The target was a DUF4351 domain-containing protein from Streptomyces, possibly a single domain of the full protein. Its binding site was a largely helical surface on which exposed phenylalanines lay near positively charged side chains.

Target sequence: MAVVGSYFPGRGTLVEETFLKGKAEGEVHSRVQGVLRVLEKRGITTPPETRARITDCTDLGTLDRWFDRAFTVSTTDELFAVEESDR

Starting minibinder, 77 residues: SALERRIAALQSKIAILQDIIADLQEELEEARQAYEENGMPEERFQRIKAVYELKIKNDKEALARAQKQLAEALAQL

Every structure and binding outcome described here was a prediction, with no experimental measurement behind it.

In the starting design, the binder's first helix placed Lys13, Ile16 and Leu17 around target Phe71, and Ile20 against target Arg37, Val38 and Lys41. Binder Asp19 and Asp23 formed salt bridges with target Lys41, as did binder Glu27 with target Arg37. The second helix ran from target Phe8, Glu16 and Phe19, past Ser30, to Phe67. Each variant was made from, and compared with, the best design so far, called the incumbent.

## Variant 1

I16M + R47Y + V51F reduced predicted binding. Binder Met16 kept the isoleucine's contacts with target Arg42 and Phe71. On the second helix, however, Tyr47 gave up the arginine's salt bridge to target Glu16 and only grazed Lys21 and Gly22. Binder Phe51 lay against target Gly26, whereas valine had touched Val15 and Phe19. The binder shifted and lost other packing, including that of its Ile20 with target Val38, which suggested that the new rings fitted the original pose poorly.

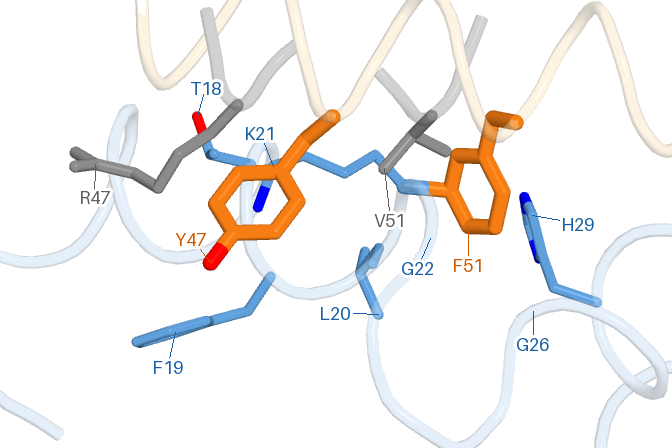
V51F and R47Y near target Phe19, Lys21, Gly22 and Gly26, with old side chains in gray, new ones in orange and target residues in blue. Throughout, dashed lines are the polar contacts of just the one model drawn; the description keeps to bonds found in a majority of the models.

## Variant 2

K13I + E30L + L54V scored far below the incumbent, and the binder could not be placed reliably. Binder Lys13 had rested on target Phe71 and binder Leu54 on target Glu27 and Ser30, while binder Glu30 had no lasting partner. Valine is shorter than leucine and less favorable in a helix, so it may have weakened the second helix's fit.

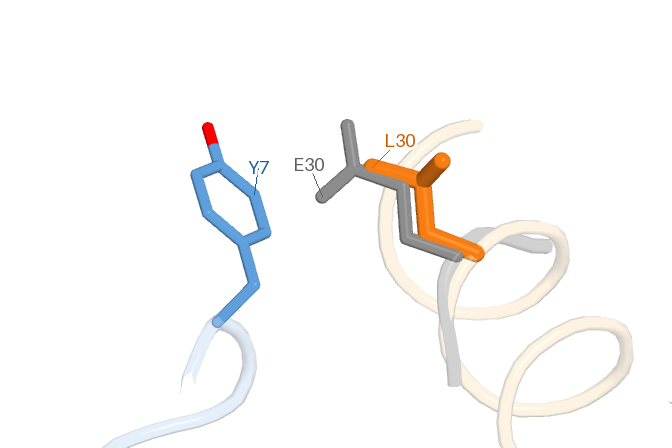
E30L near target Tyr7, with the variant overlaid on the earlier design's pose.

## Variant 3

With L24V + E27D + R47K, predicted affinity was lower. Binder Val24 and Asp27 both stayed in contact with target Arg37, and Asp27 added a salt bridge to target Arg11 and packing against Val15. Binder Lys47 lost the arginine's bridge to target Glu16, and nearby Arg44 and Val51 lost packing too. These losses may have outweighed the gains, which included new contacts from binder Arg44 and Ile48 to target Phe19.

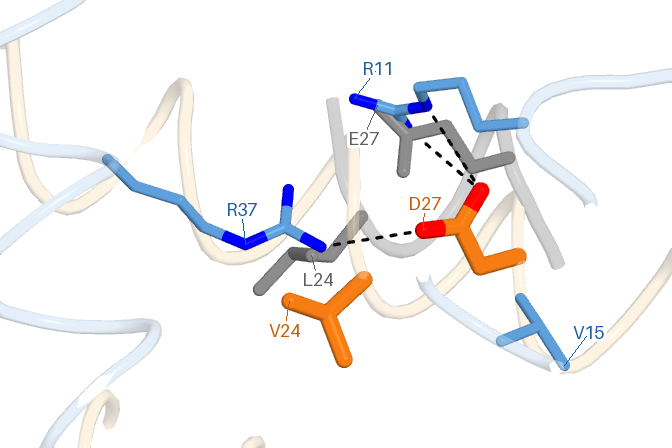
E27D and L24V beside target Arg11, Val15 and Arg37.

## Variant 4

I16Q + L24F + K55Q ranked far lower and yielded no dependable model of the complex. Polar glutamine replaced the binder isoleucine that had covered target Arg42 and Phe71, and a bulky ring replaced the leucine beside target Arg37. Either could have disturbed first-helix packing. Their effects could not be separated from that of replacing binder Lys55, which had lain against target Ser30 and Gln33.

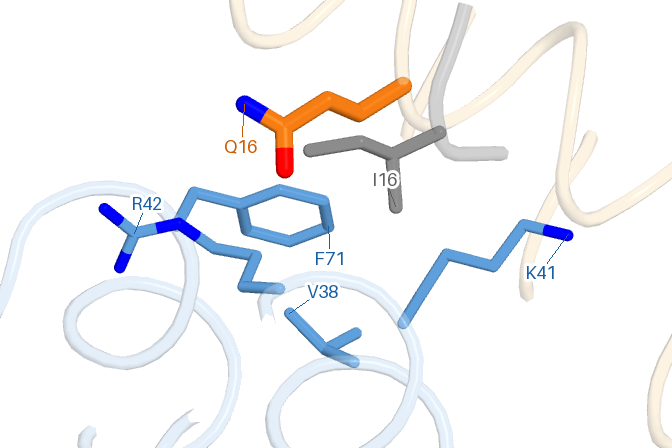
I16Q among target Val38, Lys41, Arg42 and Phe71.

## Variant 5

I20W + E30V + L54K was predicted to destabilize the complex greatly, leaving its geometry uncertain. Binder Ile20 had nestled among target Arg37, Val38 and Lys41, where tryptophan was plausibly too large. Binder Lys54 also put a charge where leucine had supplied nonpolar packing, while position 30 had lain outside the interface.

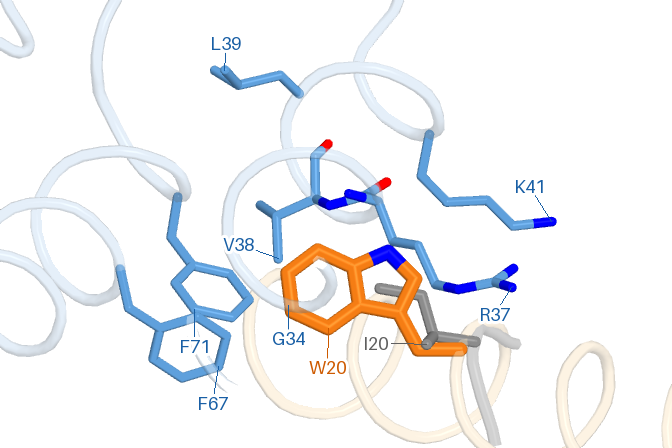
I20W near target Arg37, Val38 and Lys41, with the variant superimposed on the earlier design's pose.

## Variant 6

Predicted binding was sharply reduced by K13H + N38H + L54P, and no trustworthy pose emerged. Proline was the likeliest cause, since it lacks the backbone amide hydrogen that a helix needs and it replaced a contact residue within the second helix. Binder His13 could also have altered packing on target Phe71. Binder Asn38, in the loop, had made no persistent contact.

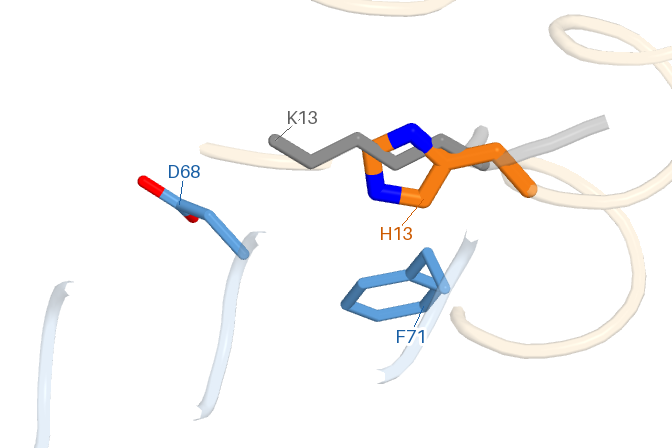
K13H beside target Asp68 and Phe71.

## Variant 7

K13R + D19A + E27N scored far below the incumbent, with the binder's position unresolved. Arginine preserved the binder's positive charge near target Phe71, but the other mutations removed the carboxylates that had paired with target Lys41 and Arg37. Poorer charge complementarity along the first helix was a reasonable explanation.

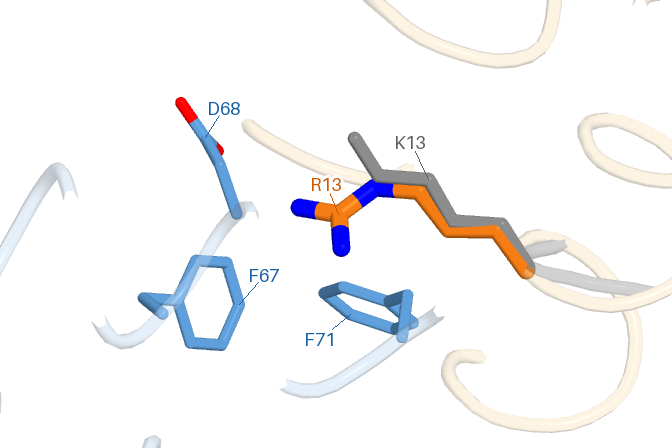
K13R near target Phe67, Asp68 and Phe71, with the variant placed on the earlier design's pose.

## Variant 8

For I16L + L17F + E27R, predicted affinity was far lower. There was no reliable structure to inspect, but binder Glu27 had paired with target Arg37, and an arginine there would be expected to repel it. The mutations at binder positions 16 and 17 also reshaped the surface facing target Phe71, where shape may have mattered as much as hydrophobicity.

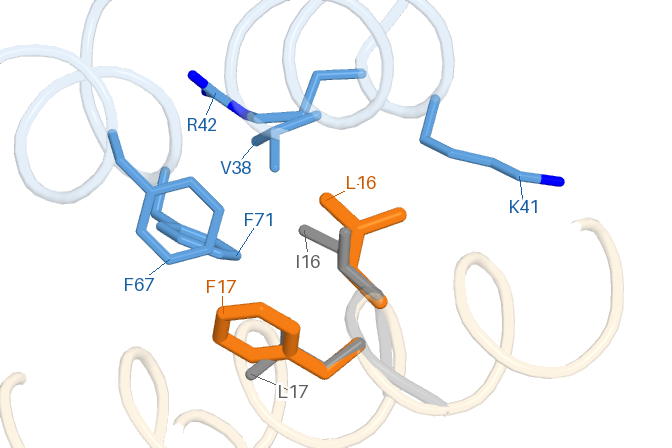
I16L and L17F near target Arg42, Phe67 and Phe71, with the variant overlaid on the earlier design's pose.

## Variant 9

D19E + Y52L + K55Q greatly improved predicted binding. Binder Lys55 had held a positive charge close to target Arg37. Neutral Gln55 kept the packing against target Ser30 and Gln33 and formed a hydrogen bond with Arg37, for which its amide oxygen is a natural acceptor. Turning repulsion into attraction was the most plausible source of the gain, although no variant tested it alone, and the same mutation had not rescued variant 4.

Binder Glu19 still touched target Lys41 but without a salt bridge, and Leu52 gave up the tyrosine's faint contacts with target Phe8 and Arg37. Target Glu16 also lost its packing with binder Arg44 and its bridge to Arg47, so those interactions appeared dispensable here. This variant became the incumbent, carrying all three mutations forward.

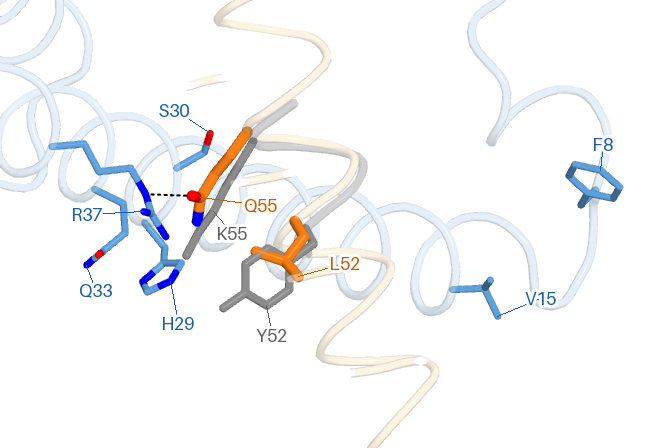
K55Q and Y52L with target Phe8, Ser30, Gln33 and Arg37.

## Variant 10

L24I + L54M + Q55E left predicted binding essentially unchanged, and the incumbent was kept. Binder Ile24 still lay against target Arg37, and Glu55 replaced the glutamine's hydrogen bond to that residue with a salt bridge. In a shifted pose, binder Met54 touched target Gly26 and Glu27 but no longer Ser30. Either the salt bridge offered little over the hydrogen bond, or the other changes offset it.

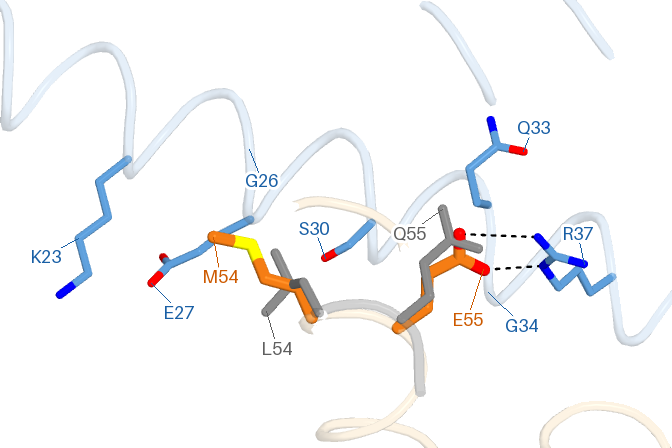
Q55E and L54M beside target Gly26, Glu27, Ser30, Gln33 and Arg37.

## Variant 11

K13E + I16V + L24V ranked lower than the incumbent. Binder Glu13 and Val24 retained contact with target Phe71 and Arg37, respectively, but the smaller Val16 no longer reached target Arg42. The pose moved, and binder Gln55 came away from target Ser30. Trimming the aliphatic side chains probably loosened the fit, and an acid near target Asp68 may have added a penalty.

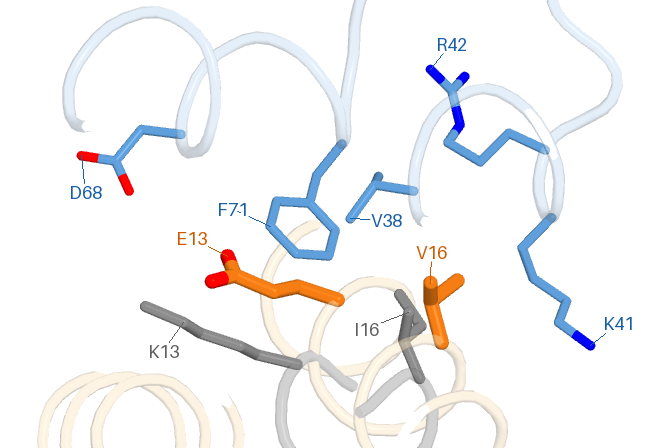
I16V and K13E near target Lys41, Arg42, Asp68 and Phe71.

## Variant 12

I16Q + E19W + N58S was predicted to destabilize the complex severely, and no bound arrangement could be trusted. As in variant 4, glutamine replaced a hydrophobic binder residue facing target Phe71. Binder Trp19 also removed an acid beside target Lys41, and Ser58 may have been too short to reproduce the asparagine's hydrogen bond to target Ser30.

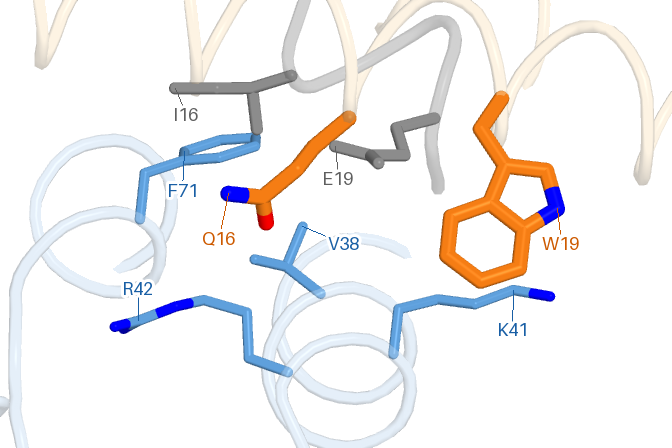
I16Q and E19W with target Val38, Lys41, Arg42 and Phe71.

## Variant 13

Predicted affinity was far lower with L17Y + D23E + L24A, whose pose remained uncertain. All three mutations altered first-helix contacts. Tyrosine added bulk and a hydroxyl beside target Phe71, glutamate lengthened the acid that had paired with target Lys41, and alanine removed most of the side chain that had lain along target Arg37. Any of them could have contributed.

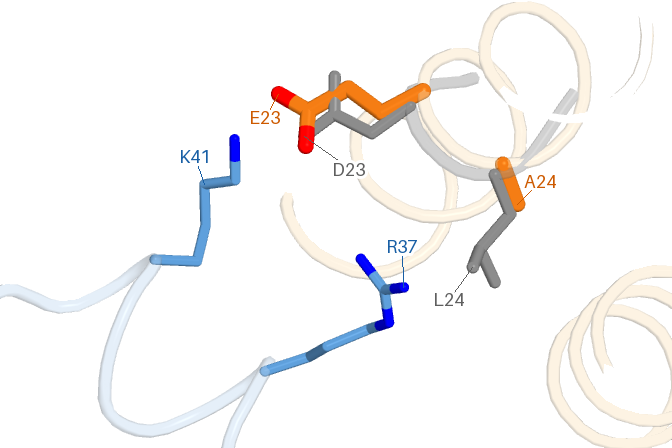
D23E and L24A beside target Arg37 and Lys41, with the variant superimposed on the earlier design's pose.

## Variant 14

I16W + E27W + V51H scored far below the incumbent. Binder Trp16 kept the isoleucine's partners, and His51 lay against target Phe19 and His29, where valine had only brushed His29. Binder Trp27 spread over target Phe8, Arg11, Val15 and Glu16, but the salt bridge to Arg37 was gone. As the binder shifted, its Leu24 left target Arg37 and its Gln55 left target Ser30. The new aromatic packing apparently could not repay these losses at the center of the site.

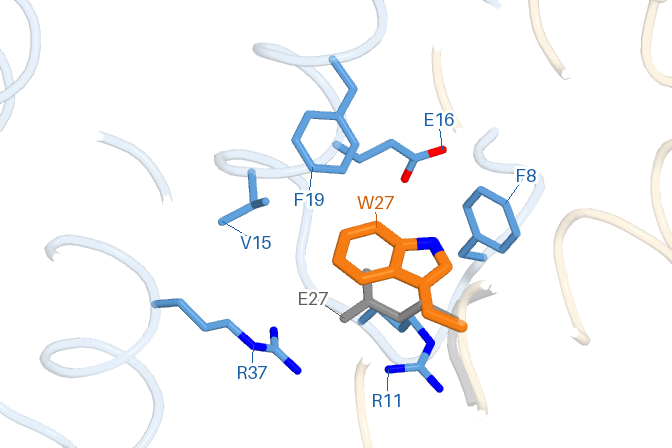
E27W among target Phe8, Arg11, Val15, Glu16 and Arg37, with the old binder overlaid on the new pose.

## Variant 15

K13H + L52Q + N58Y strongly reduced predicted binding. Binder His13 still touched target Phe71, and Gln52 made only glancing contact with target Arg37. Binder Tyr58 lost the asparagine's hydrogen bond to target Ser30, instead reaching target Arg31, Asp64 and Phe67 and hydrogen bonding to Asp64. The pose shifted, suggesting that the large ring might have displaced the helix to make these contacts.

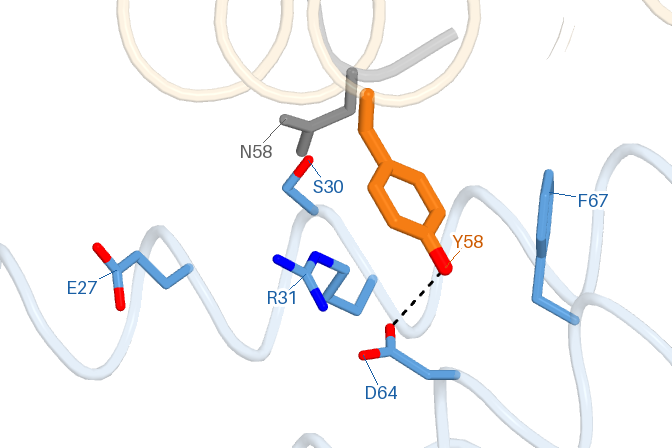
N58Y with target Ser30, Arg31, Asp64 and Phe67.

## Variant 16

K13I + L54F + N58G ranked far lower. Binder Ile13 remained on target Phe71, and Phe54 kept the leucine's contacts while adding target Arg31. Binder Gly58, however, lost the hydrogen bond to target Ser30, and Gln55 lost its packing against target Gln33. Glycine also tends to weaken helices. Every variant that replaced Asn58 fared much worse, which pointed to a role for it, though each carried other mutations.

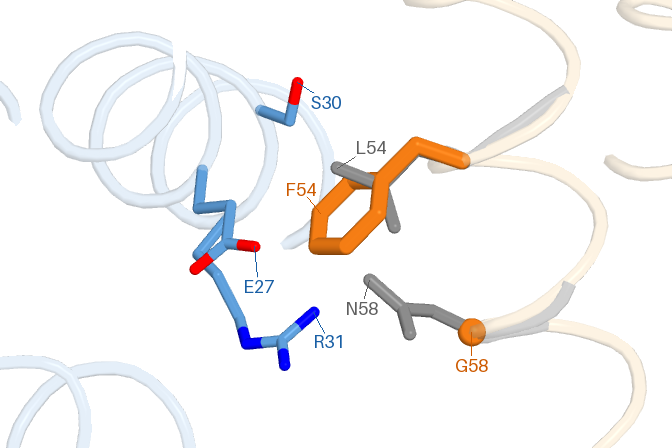
L54F and N58G near target Glu27, Ser30 and Arg31, with the old binder placed on the new pose.

## Variant 17

E19D + L24I + D59T scored above the incumbent and replaced it. Binder position 19 returned to aspartate and still touched target Lys41, without regaining the starting salt bridge. Binder Ile24 lay against target Arg37 as leucine had, and Thr59 lost the aspartate's marginal contact with target Phe67. These contacts did not explain the improvement.

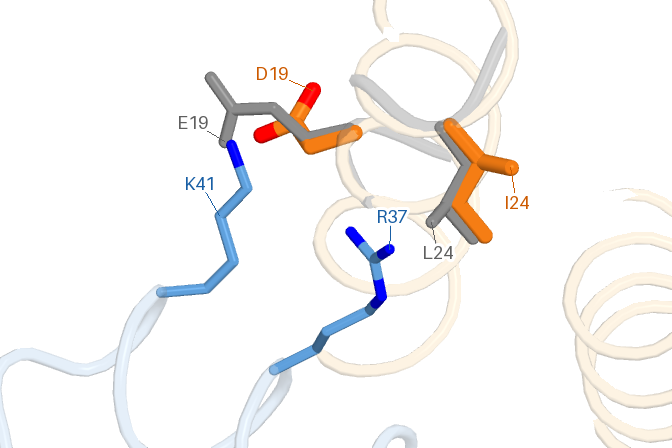
E19D and L24I beside target Arg37 and Lys41, with the old binder superimposed on the new pose.

## The final design

Variant 17 was the best design overall and ranked far higher than the start, from which it differed by L24I + Y52L + K55Q + D59T.

Final sequence: SALERRIAALQSKIAILQDIIADIQEELEEARQAYEENGMPEERFQRIKAVLELQIKNTKEALARAQKQLAEALAQL

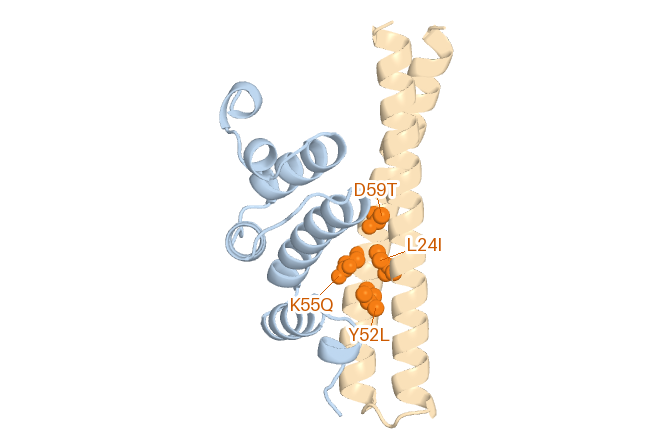
The whole final complex, with the target in pale blue, the binder in pale orange and side chains that differ from the start as orange spheres.

Its confidently predicted interface used both binder helices. On the first, the predictions favored medium-sized aliphatic side chains: Ile16 and Leu17, alongside Lys13, at target Phe71; Ile20 against target Arg37, Val38 and Lys41; and isoleucine or leucine at position 24 beside target Arg37. They also favored flanking acids, with binder Asp19 and Asp23 at target Lys41 and binder Glu27 at target Arg37.

On the second helix, they favored Leu54 against target Gly26, Glu27 and Ser30, Asn58 hydrogen bonded to target Ser30, and a hydrogen-bond acceptor at position 55 facing target Arg37. Methionine at 54 and glutamate at 55 appeared tolerable together, while the small Ala62, which touched target Phe67, was never varied. The starting contacts with target Phe8, Val15, Glu16 and Phe19 were not part of the final interface.

Because mutations always came in groups, the lessons for single positions remained inferences. On that basis, the predictions favored avoiding positive charge near target Arg37, removal of the first helix's interface acids, bulky aromatic or undersized replacements for its aliphatic contacts, loss of binder Asn58, and proline or glycine in the contacting stretch of the second helix.